Designing a minibinder against a methyltransferase small domain-containing protein

The target was a methyltransferase small domain-containing protein, or possibly one domain of it, with this sequence: MMENNSNHYYSKFPDANVKIHTISESLRRHLYIFKTITGVFSYKRLDLGTKVFIENIYIPEETSNLLDLGCGYGPIGIVLSYESPQSSVYLIDINKRAVWCTRENVKLNLQERKKNIYSLSGNYFEPIKNKHLKFDGIYMNPPLRQGRKEFLKVMHDISSYLKTNGSFQFVIKKKMGAAYILKYFKDTFPDENIEIICKRSGYWVFKCFHQL

The site lay along the exposed edge of a beta sheet and extended onto nearby helices and loops. The starting binder had 94 residues: EVVFNFDYSLPIRSKEDKKRFIRALAYLVEDLTPEDLKKAYGYAAAYVKKKKESGSGKPVAVSEEEVKKEAEKVDLSKYKSKKELLEAIKKEFL

A model of the two together, with the target as the first chain:
Amino acid sequence: MMENNSNHYYSKFPDANVKIHTISESLRRHLYIFKTITGVFSYKRLDLGTKVFIENIYIPEETSNLLDLGCGYGPIGIVLSYESPQSSVYLIDINKRAVWCTRENVKLNLQERKKNIYSLSGNYFEPIKNKHLKFDGIYMNPPLRQGRKEFLKVMHDISSYLKTNGSFQFVIKKKMGAAYILKYFKDTFPDENIEIICKRSGYWVFKCFHQL
Amino acid sequence: EVVFNFDYSLPIRSKEDKKRFIRALAYLVEDLTPEDLKKAYGYAAAYVKKKKESGSGKPVAVSEEEVKKEAEKVDLSKYKSKKELLEAIKKEFL
């Protein structure tokens, strides 16, 4: 069985009803091609919120330590690695199918560039909590269909994983409570900065904890 | 089985876009059907033709109809393997 063959996936995850897709996108003016698989978030096409996010976030030009939290099949973290080629990029997702896709997509999109990329399986910060890792940037498109509780826990934990002057950027669909999240942040962290860097297509892109 | 769902209407903006497309085809070659590769060849040919006709350095996008028209010209019987067909695509596109 060849390592880059889709049959390799089936031998690891034997389920005859699983389909592997490839999709393509233009992101920050560059072509990307992603493997996706049944059961991974937005596996048939790139989520519109993720696209709005990728197009409008700040990505450091300088050597940085970056985290894509809840990365899915990896579009955010892969774009981060391409746009900030000297940075270390960590990608974390709890879904093992998603982690497999991310690792395939690193090979597909970044083969010449593929060092300093770390794809980990686990629940939010658990895979790194004892590794003394801190980030210049943490990026997230949070899953909100089942409510905001887990995202709000992430927000409370985020400062433990940010370097001095580090920032957290995230995207919230307006109809899923973007205004509530803004108010919650301001009430909970009154001494911290938060800004809306873009409102587009029904999504709000936030950047917080950074120094102005 | 792999469903190859590439959006051939996406514009090509750089040499890196071309390289990424070819690299993806190479990585996937064992999973792609000959018909998938025929369409990819049509895409490369349509792009080259349209870029020549435009005469500008601007990004070029092709239509599904243009891709289909060029793909129909591809004679699969001329190639011993999917890898040989991929090399022809690479030569056309790069």
């Amino acid at each position: 069985m060849m390592e880059n063959n889709s049959n390799h996936y089936y031998s690891k995850f034997p389920d005859a009803n699983v389909k592997i897709h490839t999709i393509s996108e233009s992101l920050r003016r560059h072509l990307y091609i992603f493997k996706t698989i049944t059961g991974v978030f937005s596996y048939k096409r790139l989520d519109l919120g993720t696209k709005v996010f990728i197009e409008n976030i700040y990505i450091p030009e300088e050597t940085s330590n970056l985290l894509d939290l809840g990365c899915g099949y990896g579009p955010i973290g892969i774009v981060l690695s391409y746009e900030s080629p000297q940075s270390s990029v960590y990608l974390i997702d709890i879904n093992k199918r998603a982690v497999w896709c991310t690792r395939e997509n690193v090979k597909l999109n970044l083969q010449e560039r593929k060092k300093n990329i770390y794809s980990l399986s686990g629940n939010y910060f658990e895979p790194i909590k004892n590794k003394h890792l801190k980030f210049d940037g943490i990026y997230m498109n949070p899953p909100l269909r089942q409510g905001r509780k887990e995202f709000l826990k992430v927000m409370h934990d985020i400062s433990s994983y940010l370097k001095t002057n580090g920032s957290f950027q995230f995207v919230i669909k307006k109809k899923m409570g973007a205004a509530y999240i803004l108010k919650y942040f301001k009430d909970t962290f009154p001494d911290e900065n938060i800004e809306i860097i873009c409102k587009r297509s029904g999504y709000w892109v936030f950047k917080c904890f950074h120094q102005l | 089985e792999v469903v190859f769902n590439f959006d051939y209407s996406l514009p090509i903006r750089s040499k890196e876009d071309k390289k990424r497309f070819i690299r993806a085809l190479a990585y996937l070659v064992e999973d792609l059907t000959p018909e998938d590769l025929k369409k990819a060849y049509g895409y490369a040919a349509a792009y080259v033709k349209k870029k020549k006709e435009s005469g500008s350095g601007k990004p070029v996008a092709v239509s599904e109809e243009e891709v289909k028209k060029e793909a129909e010209k591809v004679d699969l019987s001329k190639y011993k393997s999917k890898k040989e067909l991929l090399e022809a695509i690479k030569k056309e596109f790069l």

Its first strand paired with target I20 and T22, the following loop crossed target S24, L31 and I33, and its first helix reached target Y82 and L108. All structures and binding effects described here were computed, not measured.

Round 1, F4M/L10V/F21N/D31E, was predicted to be severely damaging. Binder F4 had rested on target T22, and binder L10 on target S24, E25 and L31, while the other edited residues only grazed the surface. The variant could not be placed reliably. Loss of hydrophobic bulk was a plausible cause, but no single edit could be blamed.

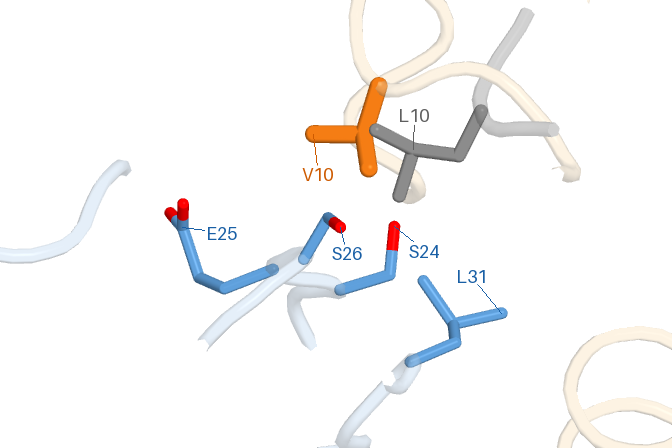
Binder L10V, with the old side chain in gray, the new one in orange, and target S24, E25, S26 and L31 in blue. Each close-up shows one of several predicted models, with close polar atoms joined by dashes; some don't hold up in repeat predictions, and the text doesn't count them.

In round 2, R13D reduced predicted binding. The binder's loop arginine had hydrogen-bonded to target S26 and lain against target R29 despite their like charges. Aspartate made no lasting contact, and binder N5 lost its backbone pairing with target T22. Reach apparently mattered more here than complementary charge.

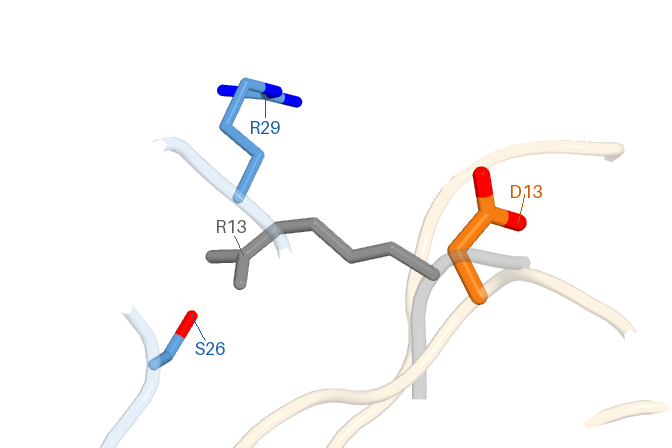
Binder R13D beside target S26 and R29.

D17W, in round 3, was predicted to be strongly deleterious. This aspartate in the first helix had sat against target L31 and hydrogen-bonded to its backbone. Tryptophan gave no dependable binding arrangement, probably because its large ring could neither fit nor replace that bond.

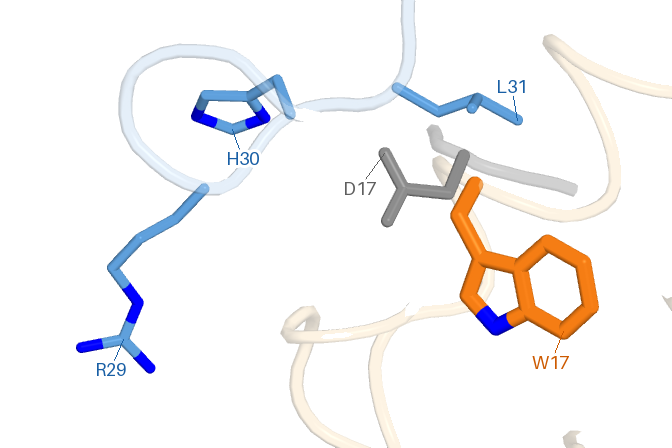
Binder D17W beside target R29, H30 and L31.

Round 4 tried V3S/R23N/L28N, and predicted binding was greatly reduced. In the binder's strand, S3 kept the backbone pairing but lost valine's contact with target H21. In its helix, N23 formed hydrogen bonds to target Q111 and the L108 backbone, and N28 to target K35. These bonds evidently did not compensate, perhaps because nonpolar side chains had been given up.

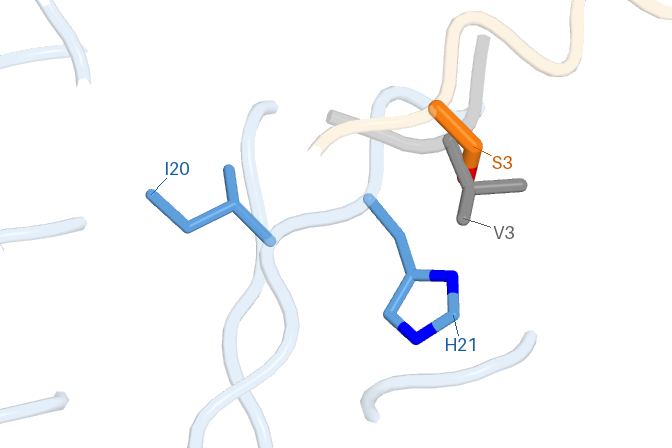
Binder V3S beside target I20 and H21.

Round 5, L10Q/D31E, was predicted to be deleterious. Binder Q10 only brushed target S26, giving up leucine's contacts with target S24, E25 and L31. Binder E31 gained a salt bridge to target K35, but the lost loop packing seemed to outweigh it.

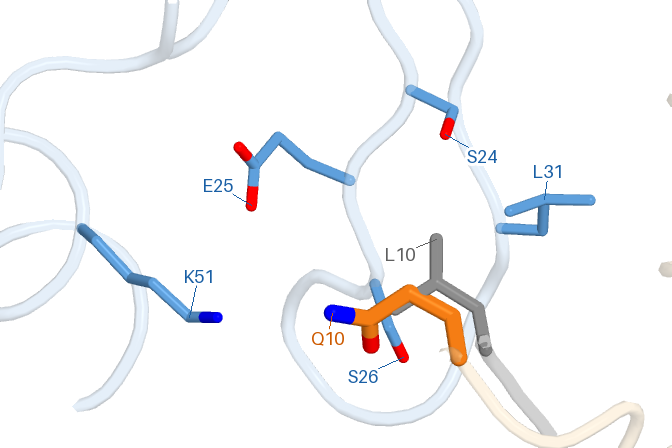
Binder L10Q among target S24, E25, S26, L31 and K51.

With L10Y in round 6, predicted binding was sharply reduced. No reliable complex emerged once tyrosine replaced the leucine lying on target S24, E25 and L31. Alongside the valine and glutamine variants, this single edit suggested a need for both leucine's size and its nonpolar character.

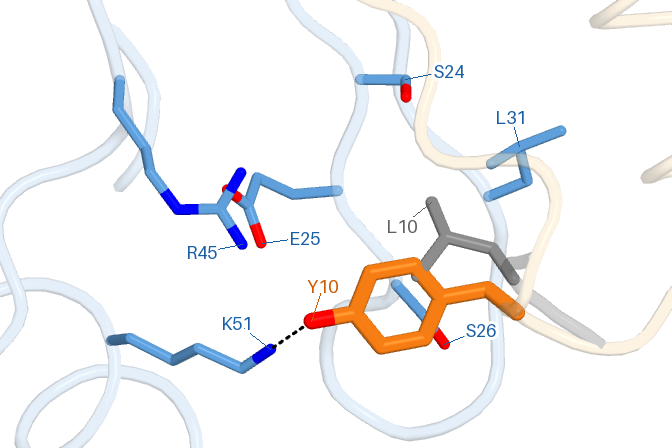
Binder L10Y among target S24, E25, S26, L31, R45 and K51.

Round 7, N5G/R23Q/D31N, was predicted to be neutral. Binder G5 preserved the hydrogen bonds to target T22, which used the binder's backbone. Binder positions 23 and 31 had little contact before or after, which may explain their tolerance, although binder L10 slipped off target L31.

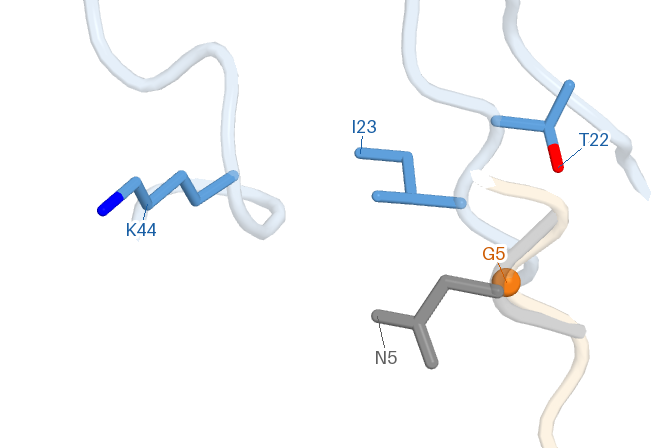
Binder N5G near target T22, I23 and K44.

In round 8, N5D/A24S was predicted to be damaging. Binder D5 stayed paired with the backbone of target T22 but lost a further hydrogen bond to that residue. Binder S24 still touched target I33, possibly at the cost of burying a hydroxyl against a hydrophobic side chain. This round did not separate those effects.

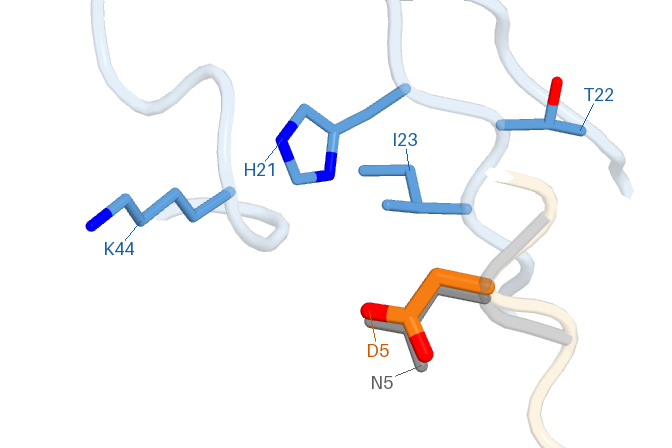
Binder N5D near target H21, T22, I23 and K44.

Round 9 introduced F6T/D31Y, which greatly reduced predicted binding. The binder's F6 ring had covered target S24, L31 and I33, whereas its D31 was peripheral. The variant had no trustworthy placement. Threonine may have been too small and polar for that patch, though the tyrosine could also have contributed.

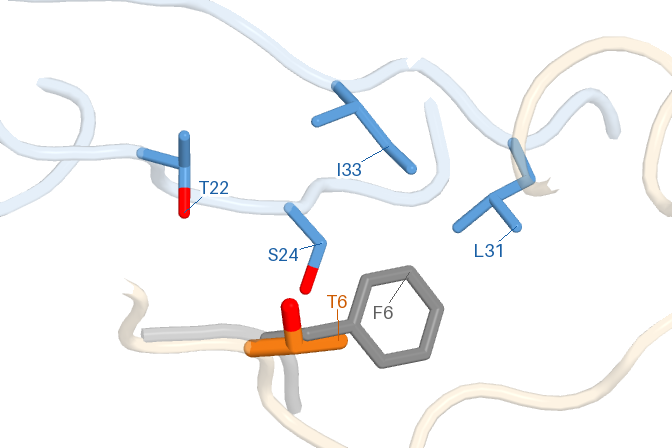
Binder F6T beside target T22, S24, L31 and I33.

Round 10, V3I/N5D/R13Y, was predicted to be beneficial and became the best design so far. Binder I3 retained the strand pairing and the contact with target H21, and binder D5 stayed paired with target T22. Binder Y13 lost the bond to target S26 but still lay against target R29, plausibly supplying arginine's reach without its repulsion. The gain belonged to the edits as a group.

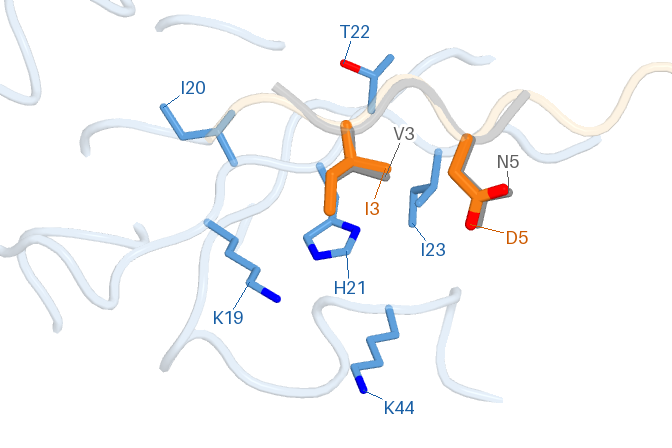
Binder V3I/N5D along target K19, I20, H21, T22, I23 and K44.

Round 11 made the reversal D5N, and predicted binding was reduced, so D5 stayed. Both residues paired with target T22, and the mixed gains and losses elsewhere gave no clear explanation. Attraction between aspartate and nearby target K44 was one possibility. The result also pointed to A24S as the likelier liability in round 8.

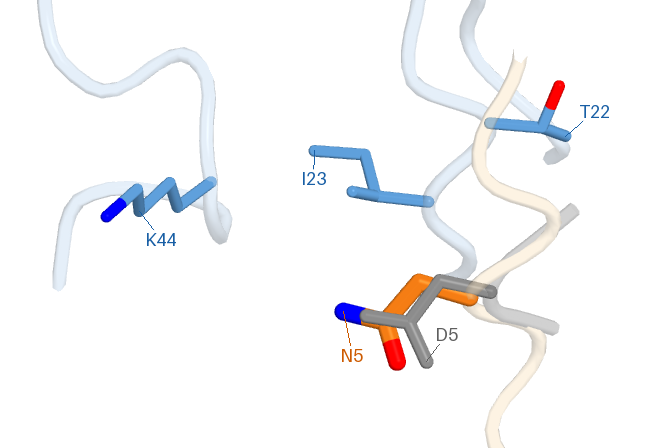
Binder D5N near target T22, I23 and K44.

S9T/Y27I, in round 12, was predicted to be advantageous, and both edits were carried forward. Binder position 9 remained off the interface. In the helix, I27 kept tyrosine's contacts with target K107 and L108 but shed those with target M2, E3 and E104, hydrogen bonds included. Binder R23 now met target E112. A compact hydrophobe may have suited this spot, though the contacts alone did not explain the gain.

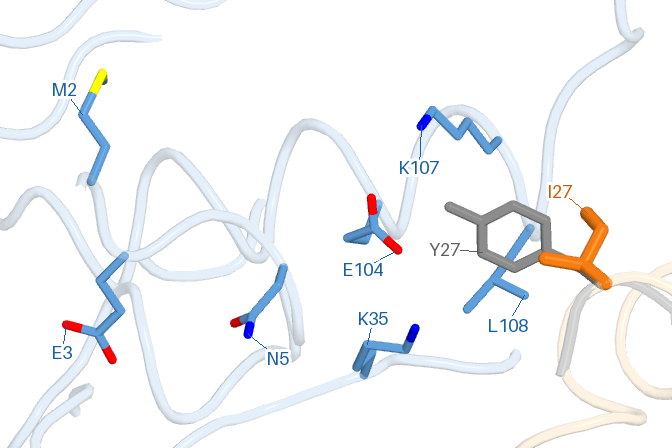
Binder Y27I with target M2, E3, E104, K107 and L108.

Round 13, E1H/I3R/F6Y, was predicted to be highly damaging. The strand pairing survived, and binder Y6 kept phenylalanine's contacts. Binder R3, however, lost isoleucine's contact with target K19, and binder E16 left target Y82. Added positive charge near that lysine may have been unfavorable, but the contact changes were modest for so large an effect.

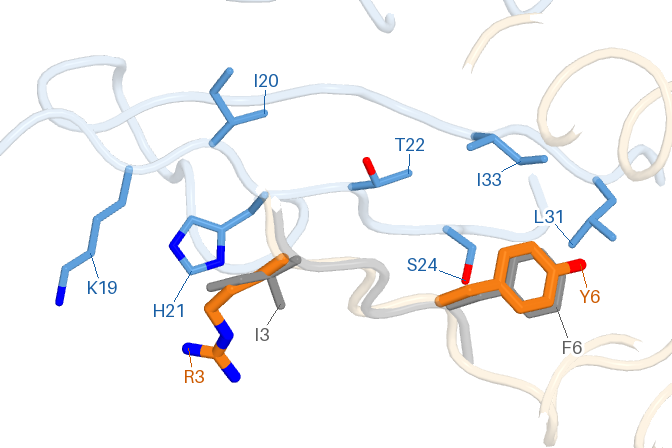
Binder I3R/F6Y with target K19, I20, H21, T22, S24, L31 and I33.

In round 14, A44L improved predicted binding and was retained. Neither residue, in the binder's second helix, made lasting contact with the target. Elsewhere, binder Y13 gained a hydrogen bond to target S26 and settled against it and target H30, while binder R20 and A24 lost contact with target Y32 and I33, respectively. The benefit was presumably indirect, perhaps through the binder's own packing.

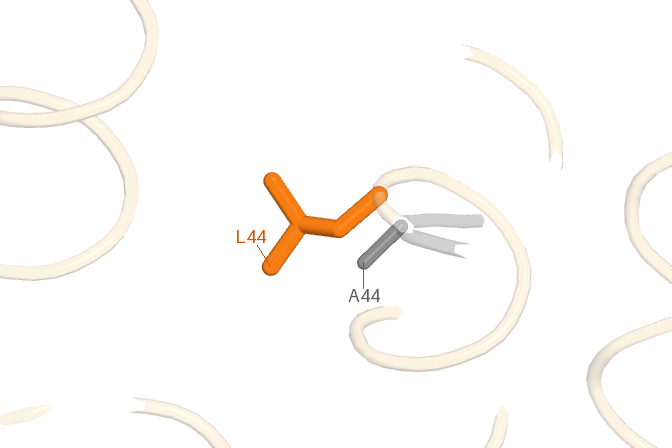
Binder A44L, with no target residue close enough to be drawn.

Round 15, F6I, left predicted binding essentially unchanged and was not adopted. Isoleucine held on to target S24 and I33 and traded target L31 for T22 and I23. An aromatic ring thus seemed dispensable when another sizeable hydrophobe took its place.

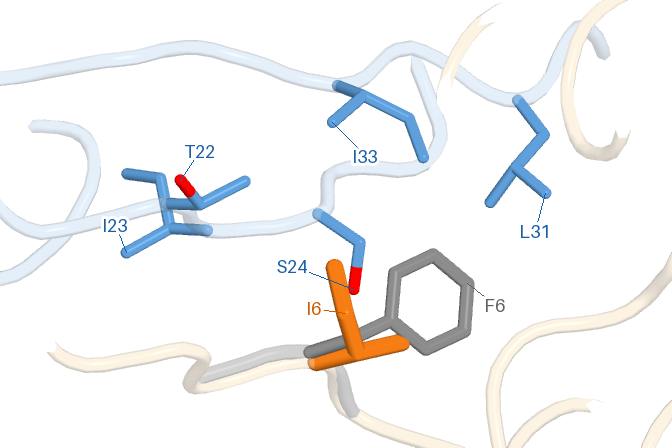
Binder F6I beside target T22, I23, S24, L31 and I33.

Round 16 combined E1V/I3S/P11T/R23N and was predicted to be strongly deleterious. Binder V1 lost the backbone pairing with target I20, and binder S3 lost its hold on target H21 and T22. Binder N23 lacked arginine's bond to the target K107 backbone, while binder position 11 stayed marginal. Binder F6 and Y13 also lost contacts, suggesting that both strand and loop had loosened.

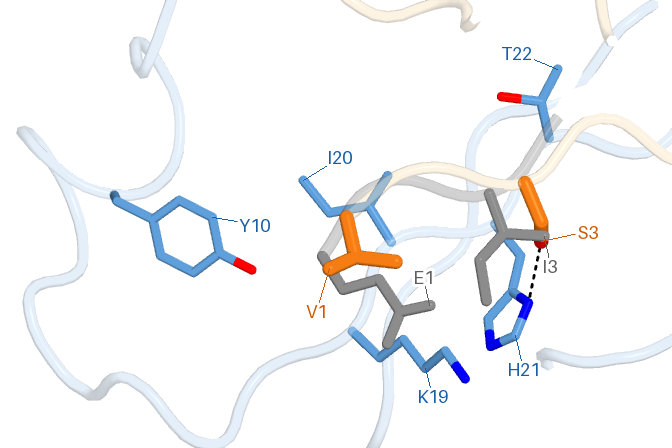
Binder E1V/I3S near target Y10, K19, I20, H21 and T22.

F6Y alone, in round 17, was predicted to be tolerated, with no clear gain, so F6 remained. Tyrosine touched target S24 and I33 but no longer target L31. This suggested that the damage in round 13 came from E1H, I3R or the combination of edits.

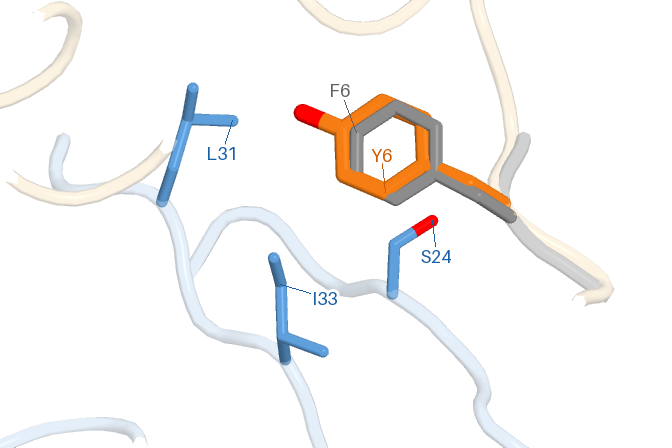
Binder F6Y beside target S24, L31 and I33.

In round 18, V2F/E16D/R23E/K39R improved predicted binding, and the set was kept. Binder F2 extended valine's contact with target I20 to target T22. Binder D16 kept a hydrogen bond to target Y82 and added a salt bridge to target R113. Binder E23 stayed against target Q111 but lost the bond to target K107, and binder R39 lay outside the interface. Binder R20 newly engaged target Q111, while binder D5 lost its backbone pairing and binder D31 its salt bridge to target K35. The larger ring and the new charge pair were plausible contributors, though neither was tested alone.

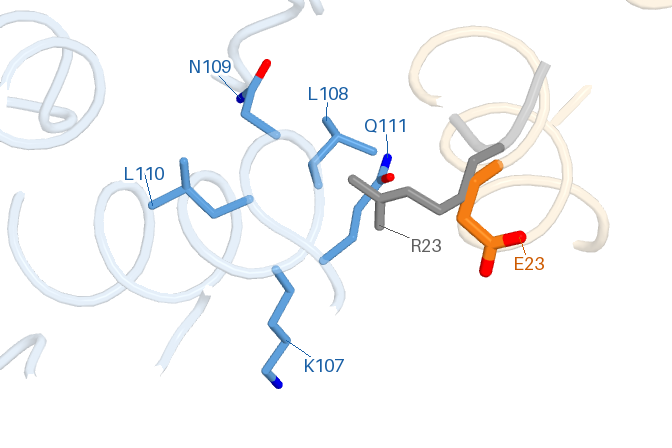
Binder R23E near target K107, L108, N109, L110 and Q111.

The round 18 design was the best overall, with predicted binding greatly improved over the start and a confidently modelled interface. It carried V2F/V3I/N5D/S9T/R13Y/E16D/R23E/Y27I/K39R/A44L: EFIFDFDYTLPIYSKDDKKRFIEALAILVEDLTPEDLKRAYGYLAAYVKKKKESGSGKPVAVSEEEVKKEAEKVDLSKYKSKKELLEAIKKEFL

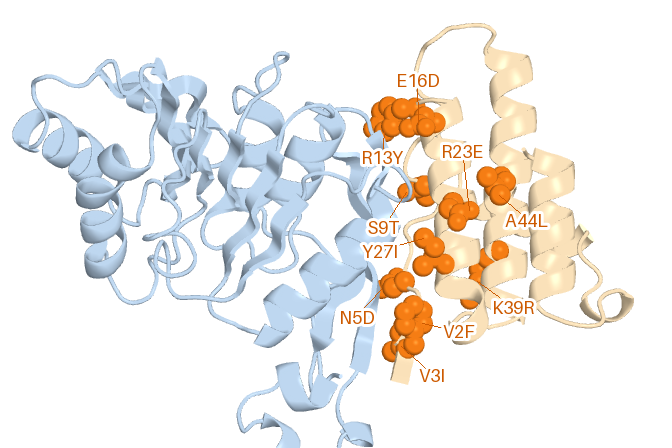
The whole final complex, with the target in pale blue, the binder in pale orange and side chains that differ from the start as orange spheres.

The predictions favored a binder strand paired with target I20 and T22, with hydrophobic residues at binder positions 2 and 3 and aspartate over asparagine at 5. In the binder's loop, they favored phenylalanine, isoleucine or tyrosine at 6 over target S24 and I33, and leucine at 10 beside target L31. The better designs also set binder Y13 against target R29.

Along the helix, the favored design held the target L31 backbone with binder D17 and R20, covered target L31 and I33 with binder F21, and met target L108 with the binder's nonpolar A24, I27 and L28. Binder D16 and K19 formed salt bridges to target R113 and E112, and binder L44 helped from outside the interface. The predictions argued directly against tyrosine at binder position 10, aspartate at 13 and tryptophan at 17. On the weaker evidence of combined edits, they also disfavored serine or arginine at 3, threonine at 6, valine or glutamine at 10, and polar residues at 21, 24 and 28.